User: Which surface of the target does this minibinder cover? The target is a DUF4907 domain-containing protein from Dyadobacter.

Target: MLKSIRYKIQVAALVVLWGGYLVSCKKGKESSAQHITLPHLKVEAVQYTATAWGYRIYEDTTLIIEQKYLPGIPGTKGFETEALALRTGKLVEKKLKSGVFPPTVTKKELDSLGVKY

Starting binder: GISYMIYYTKDGRPVVIATDDDNPDYIYIVYAENGEIITKEKGNFSEETKERAKEILEEALAQ

Predicted starting complex, target first:
């Protein structure tokens, strides 16, 4: 009964946009010998350069999402601070837990989080 | 604006997904399979966006 968020992310993304090719390549049903617990998501800030931060989201110990560049902003800008990256990653975690997929972040949400761009 | 997010499959392969703030139903997906770059598109994305998504995929594959 319990399904990992990683599985939901992979299945939902693949089903929405993949045409017939991958459907014909993916035949088996989900084989889950795993049992049990709802997965814990962990958000971690990552410093990519001296001036740019991003975040990673892990399901248990497995990386499932990485955000290197500011969402919705052209170019290669990252978050200015660890705190801003964490705030944004926590918003994405909340969306994932609420069943929102893809868990996108808009410019309005960046503004509300205090992210400069 | 366009957002790029890297998702990882359970076997650790990156999948780059681009979305559009102004058209929430639009989505662009790019990933590598058997040495080929595979793309899927719903809606309309500029060539600049598609090239950026491929660049981000290549960065993720290089790590």
């Amino acid at each position: 009964m319990l399904k990992s968020i990683r599985y939901k992310i992979q299945v939902a993304a693949l089903v929405v946009l993949w045409g017939g090719y991958l459907v014909s390549c993916k035949k088996g049903k989900e084989s889950s010998a795993q049992h049990i617990t709802l997965p814990h998501l962990k958000v971690e800030a990552v410093q990519y350069t001296a001036t740019a931060w991003g975040y990673r989201i892990y399901e248990d110990t497995t990386l499932i999402i990485e955000q290197k560049y500011l969402p919705g902003i052209p170019g290669t800008k990252g978050f200015e601070t660890e705190a801003l990256a964490l705030r944004t990653g926590k918003l994405v975690e909340k969306k994932l837990k609420s069943g929102v997929f893809p868990p996108t972040v808009t410019k309005k949400e960046l503004d509300s989080l205090g992210v400069k761009y | 604006g366009i957002s790029y997010m890297i998702y990882y499959t359970k076997d650790g392969r990156p999948v780059v997904i681009a979305t559009d703030d102004d058209n929430p139903d639009y989505i662009y997906i790019v990933y590598a399979e058997n040495g080929e770059i595979i793309t899927k598109e719903k809606g309309n994305f500029s060539e600049e966006t598609k090239e950026r998504a491929k660049e981000i995929l290549e960065e993720a594959l290089a790590q």

Reply: It covers the target's strand around Ile64 to Gln67, the loops bearing Tyr69, Gly72 and Phe101 to Thr106, and part of the N-terminal region. All structures and outcomes here are computed, not measured. Each round is compared with the reference, the best design so far.

User: Is the S3N variant predicted to bind more weakly than the reference, or more strongly?

Reply: Probably neither; the predictions are roughly equal. On the binder's first strand, Asn3 still touches target Pro71 but trades serine's hydrogen bond to the Gly72 backbone for one to Gln67, apparently an even exchange. The reference stays.

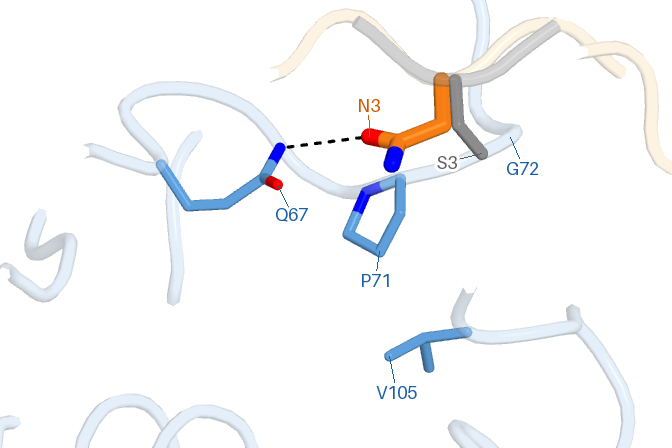
S3N near target Gln67, Pro71 and Gly72, with the old side chain gray, the new orange and target residues blue. Dashes in these pictures mark polar contacts in a single prediction; the text goes by what most predictions agree on, which may be fewer bonds.

User: Say whether Y4F, M5L and D21P together hurt or help.

Reply: Neither, as modelled. On the first strand, Phe4 keeps the backbone bond to target Gln67, while Leu5 moves from target Ile65 to Pro103. The binder's loop residue Pro21 only grazes target Thr106. Gains around target Phe101 may offset lost bonds to Gly72.

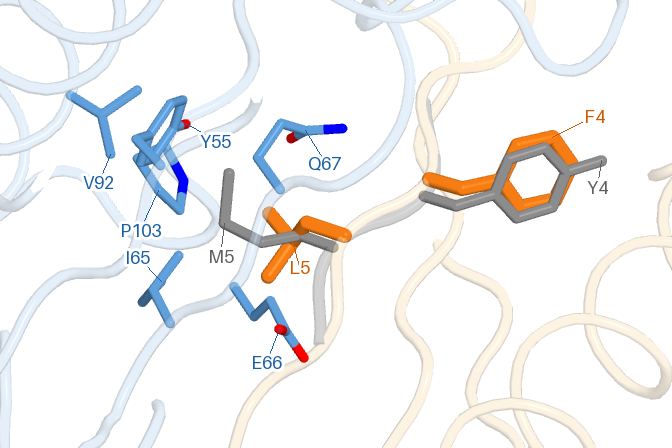
M5L and Y4F near target Ile65, Gln67 and Pro103.

User: With S3K, D21N and K40Y, would you expect a stronger or weaker binder?

Reply: Much weaker, by prediction. No reliable complex emerges. The original residues touch target Pro71 and Gly72, Thr106, and Leu17 and Trp18 respectively, so blame cannot be assigned to one site.

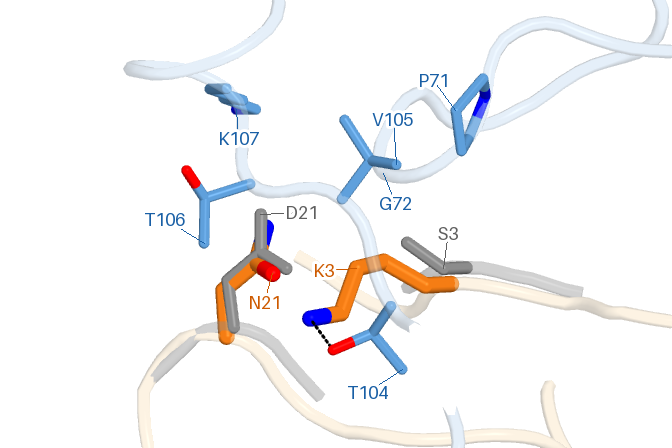
S3K and D21N near target Pro71, Gly72 and Thr106.

User: Is Y7H expected to bind more weakly or more strongly?

Reply: Far more weakly, the prediction suggests, with no dependable pose. The binder's Tyr7, on the first strand, nestles among target Ile9, Ile65, Phe101 and Pro103. Histidine is probably too small and polar for that greasy patch.

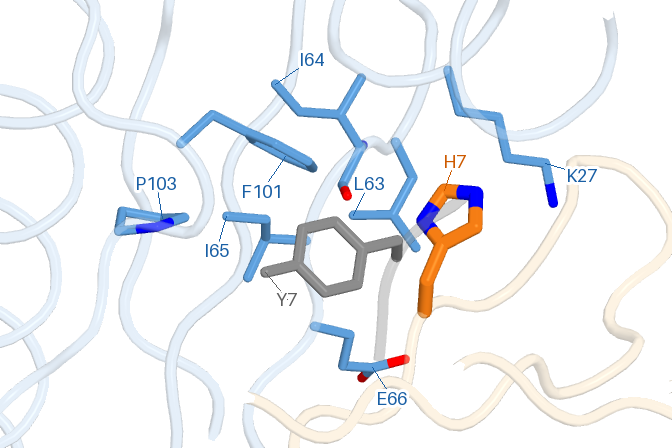
Y7H near target Ile65, Phe101 and Pro103.

User: Does K42E hurt or help?

Reply: Neither, in the prediction. This position on the binder's fourth strand makes no lasting target contact with either charge. The pose shifts, losing packing on target Ile9 and Leu17 at little apparent cost.

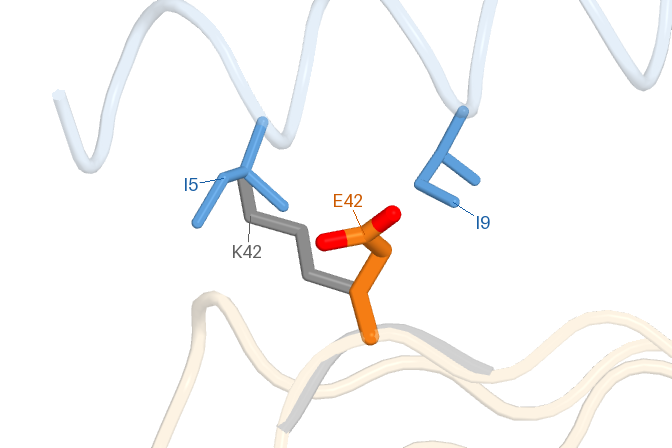
K42E near target Ile5 and Ile9, with the old binder laid onto the new pose.

User: Would you call I27F stronger or weaker, as modelled?

Reply: Much weaker, as computed. On the binder's third strand, Ile27 rests against target Val16, whereas Phe27 finds no steady partner. The pose shifts, and binder Tyr7 loses target Ile9 and Pro103. The bulkier ring may not fit here.

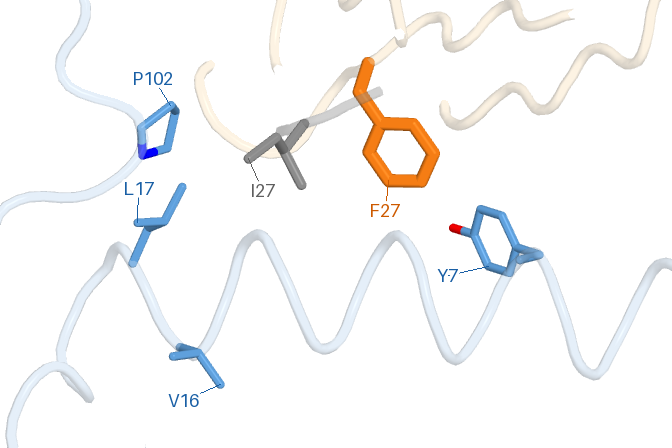
I27F near target Val16, Leu17 and Pro102.

User: Would G1A, Y31F and R52H together weaken or strengthen predicted binding?

Reply: Weaken it greatly, most likely. The binder's terminal Ala1 and helical His52 only brush the target, like their predecessors, and third-strand Phe31 gains target Val11. But the pose shifts, separating binder Tyr7 from target Pro103 and binder Ile56 from target Tyr69. No single cause stands out.

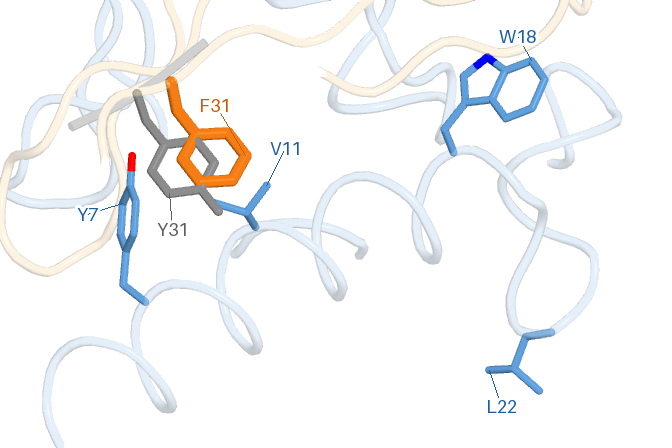
Y31F near target Val11 and Trp18.

User: Say whether Y7E hurts or helps.

Reply: It is predicted to hurt badly, leaving no credible complex. Glutamate replaces the binder's ring with a charge beside target Ile65, Phe101 and Pro103. As with histidine, this suggests the patch needs a hydrophobic partner.

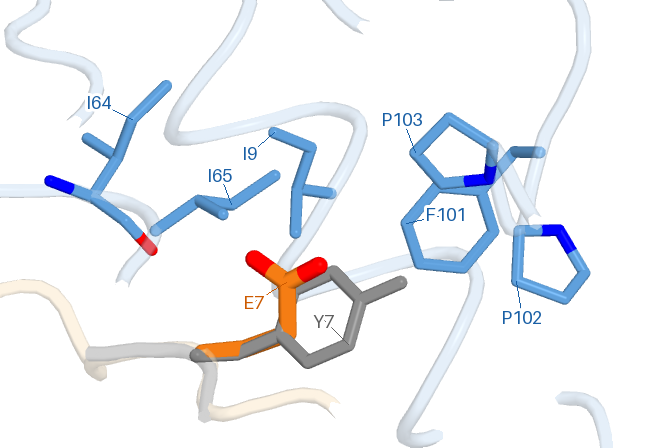
Y7E laid onto the earlier pose, near target Ile65, Phe101 and Pro103.

User: With M5R, I6N and E59D, is the binder predicted to be stronger or weaker?

Reply: Far weaker, as modelled, with no trustworthy pose. In the reference, binder Met5 and Ile6 lie against target Ile65 and Glu66, and the binder's helical Glu59 forms a salt bridge with target Lys68. Making the strand polar or shortening the acid could each matter.

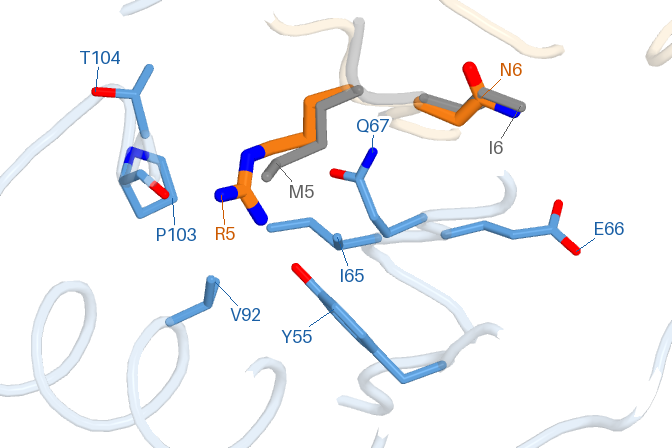
M5R and I6N laid onto the earlier pose, near target Ile65 and Glu66.

User: Is the variant with Y4L, K40R and E59D predicted to bind more weakly or more strongly?

Reply: Much more weakly, as computed. Binder Leu4 keeps its backbone bond, but fourth-strand Arg40 loses target Leu17 and Trp18. Asp59, perhaps too short, loses both the salt bridge to target Lys68 and the hydrogen bond to Tyr69. Their separate costs are unknown.

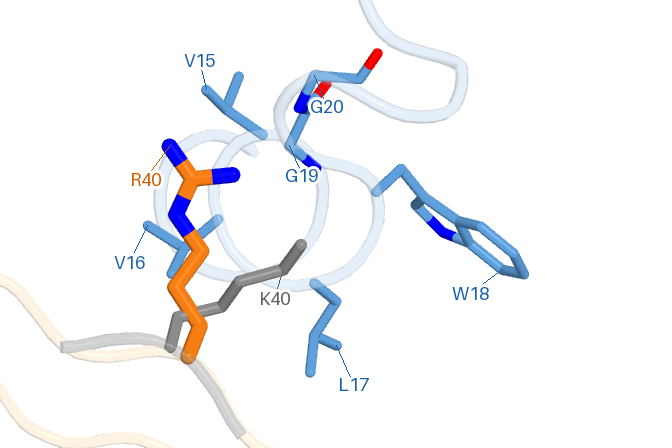
K40R near target Leu17 and Trp18.

User: Does Y4F alone hurt or help?

Reply: Neither, by prediction, despite a shifted pose. Binder residue 4 bonds to target Gln67 through its backbone, so the hydroxyl seems dispensable. The starting design remains the reference.

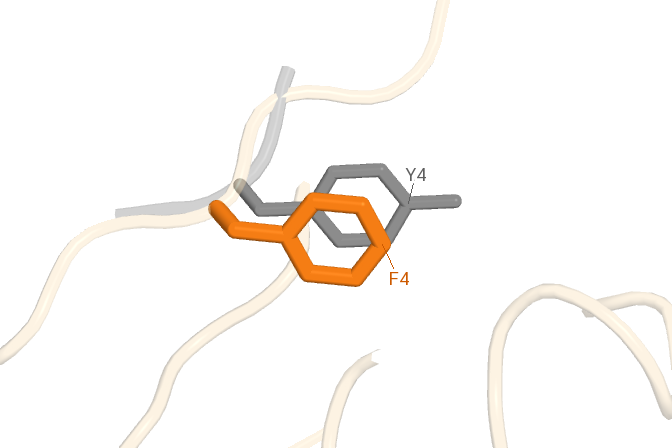
Y4F, with no target residue close enough to draw.

User: Would you expect G1T, M5Y and T9Q together to give a stronger or weaker binder?

Reply: Far weaker, as computed; no convincing pose results. Binder Gly1 and Thr9 only skim the target, while Met5 sits against target Ile65. Tyrosine might crowd that spot, though it is not tested alone.

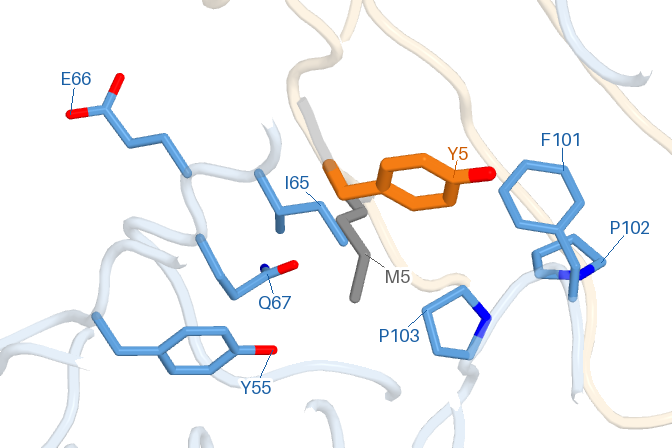
M5Y near target Ile65, Phe101 and Pro103.

User: Would Y8N, D21Y and E59A weaken or strengthen the modelled binding?

Reply: Weaken it sharply, most likely, with the placement left uncertain. The binder gives up first-strand Tyr8, which covers target Leu63 and Ile64 and hydrogen-bonds to Glu66. It also loses Glu59's salt bridge and alters its contact with target Thr106, so the causes are entangled.

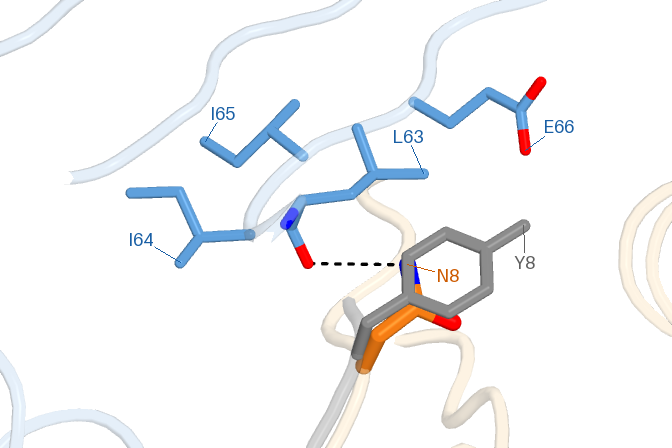
Y8N near target Leu63, Ile64 and Glu66.

User: Say whether M5L, Y8D and K10Y hurt or help.

Reply: They hurt greatly in the prediction. The binder docks differently: its Asp8 abandons target Leu63 and Ile64 for salt bridges with target Arg6 and Lys8, and its Tyr10 settles nearby. Binder Leu5 still touches target Ile65. The new contacts apparently cannot replace the original strand pairing.

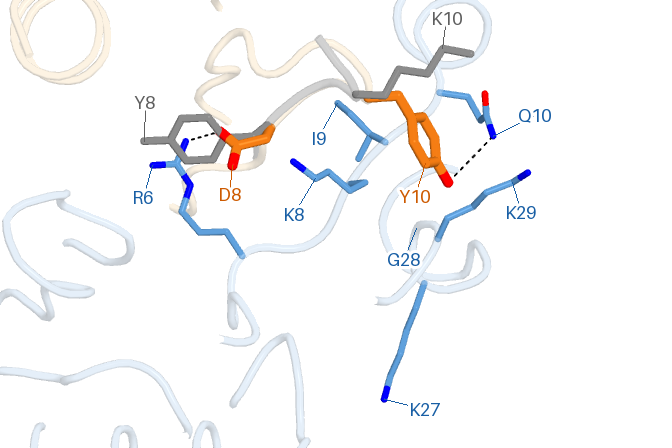
Y8D and K10Y near target Arg6, Lys8 and Ile9, with the old binder laid onto the new pose.

User: With K10N, D11L and G12E, is the binder expected to be stronger or weaker?

Reply: Weaker, as modelled. In the turn after the binder's first strand, Asn10 keeps target Arg6 but loses Gln10, and bonds to the target's Tyr7 backbone. Binder Leu11 and Glu12 hardly reach the target. Losing glycine may strain the turn; the contacts explain little.

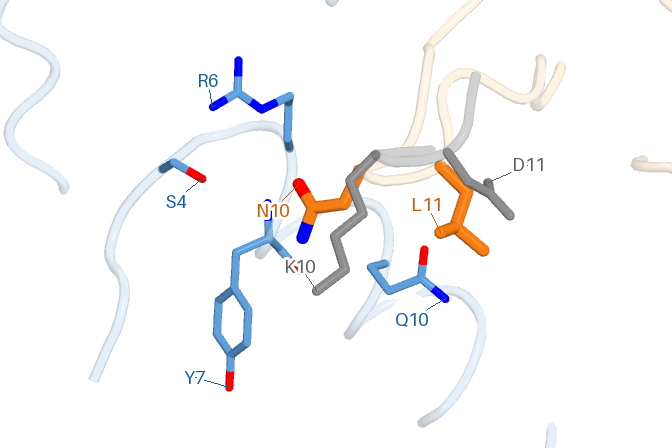
K10N and D11L near target Arg6, Tyr7 and Gln10.

User: Is E55F predicted to bind more weakly or more strongly?

Reply: More strongly, the prediction suggests. On the binder's helix, Glu55 has no steady contact, while Phe55 lightly touches target Tyr69. The pose shifts, bringing binder Arg52 against target Gly75 and giving binder Thr19 a hydrogen bond to target Thr104. The gain may come more from this reseating than from the ring's slight contact. This becomes the reference.

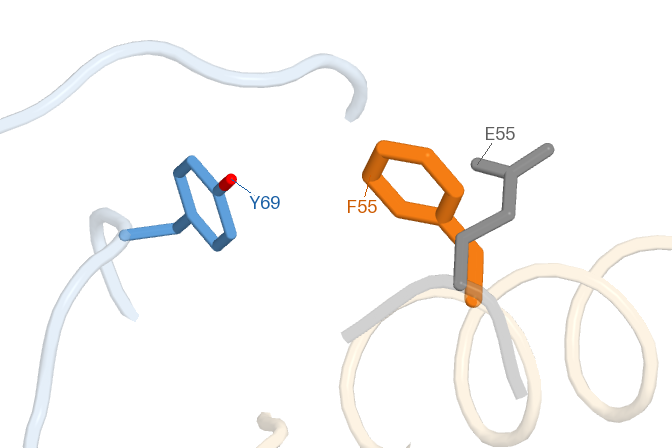
E55F near target Tyr69.

User: Do G1S, I6T and Y7F hurt or help?

Reply: They are predicted to help. Binder Ser1 now presses against target Gly72 and Lys107, and Thr6 keeps the backbone bond to target Glu66. Binder Phe7 holds target Ile65 and Phe101 and regains Pro103 as the pose shifts. A wholly nonpolar ring plausibly suits that patch, but the credit is shared. All three join E55F in the reference.

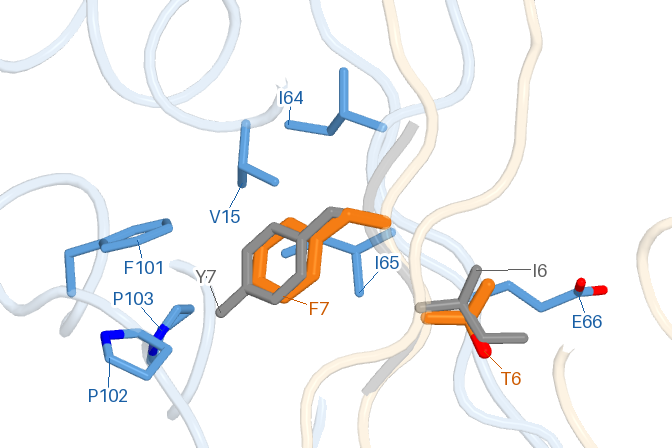
Y7F and I6T near target Ile65, Glu66, Phe101 and Pro103.

User: With I27W, K40F and Q63E, would you expect a stronger or weaker binder?

Reply: Much weaker, as computed. Binder residues 27 and 40 lose their current partners, target Pro102 and Tyr7, and the binder's terminal Glu63 sits near the like-charged target Glu66. Bulk or repulsion could be responsible. The reference stays.

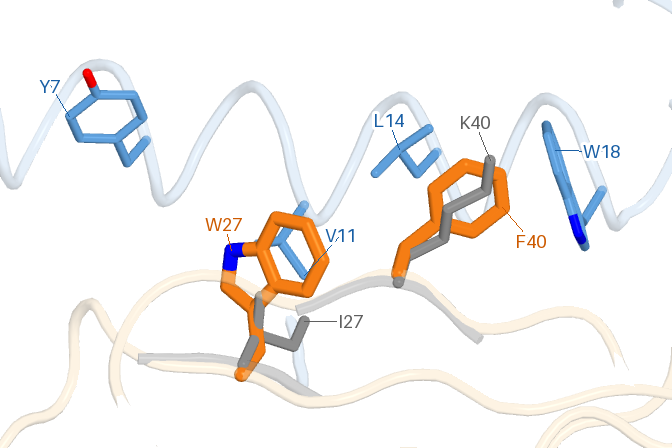
K40F and I27W near target Tyr7, Val11 and Trp18, with the old binder laid onto the new pose.

User: Which design is best overall?

Reply: The one carrying G1S, I6T, Y7F and E55F, predicted to bind far better than the start, with a confidently modelled interface: SISYMTFYTKDGRPVVIATDDDNPDYIYIVYAENGEIITKEKGNFSEETKERAKFILEEALAQ

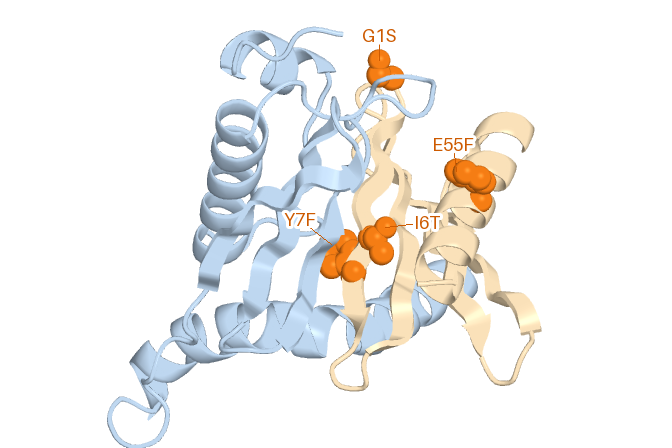
The final complex, with the target pale blue, the binder pale orange and changed side chains as orange spheres.

User: What does this target want from a binder?

Reply: The predictions favor a first strand whose backbone pairs with target Ile64, Glu66 and Gly72. Binder position 7 needs a hydrophobic ring, phenylalanine or tyrosine, against target Ile65, Phe101 and Pro103. Beside it, the favored design keeps nonpolar Met5 and aromatic Tyr8. On the binder's helix, Phe55 and Ile56 meet target Tyr69, and Glu59 reaches target Lys68. Binder positions 3, 4 and 42 tolerate some variation.

The predictions argue against histidine or glutamate at binder position 7, and against large rings in place of Ile27. Replacing binder Tyr8, Lys40 or Glu59 also looks risky, though that evidence comes only from combined changes.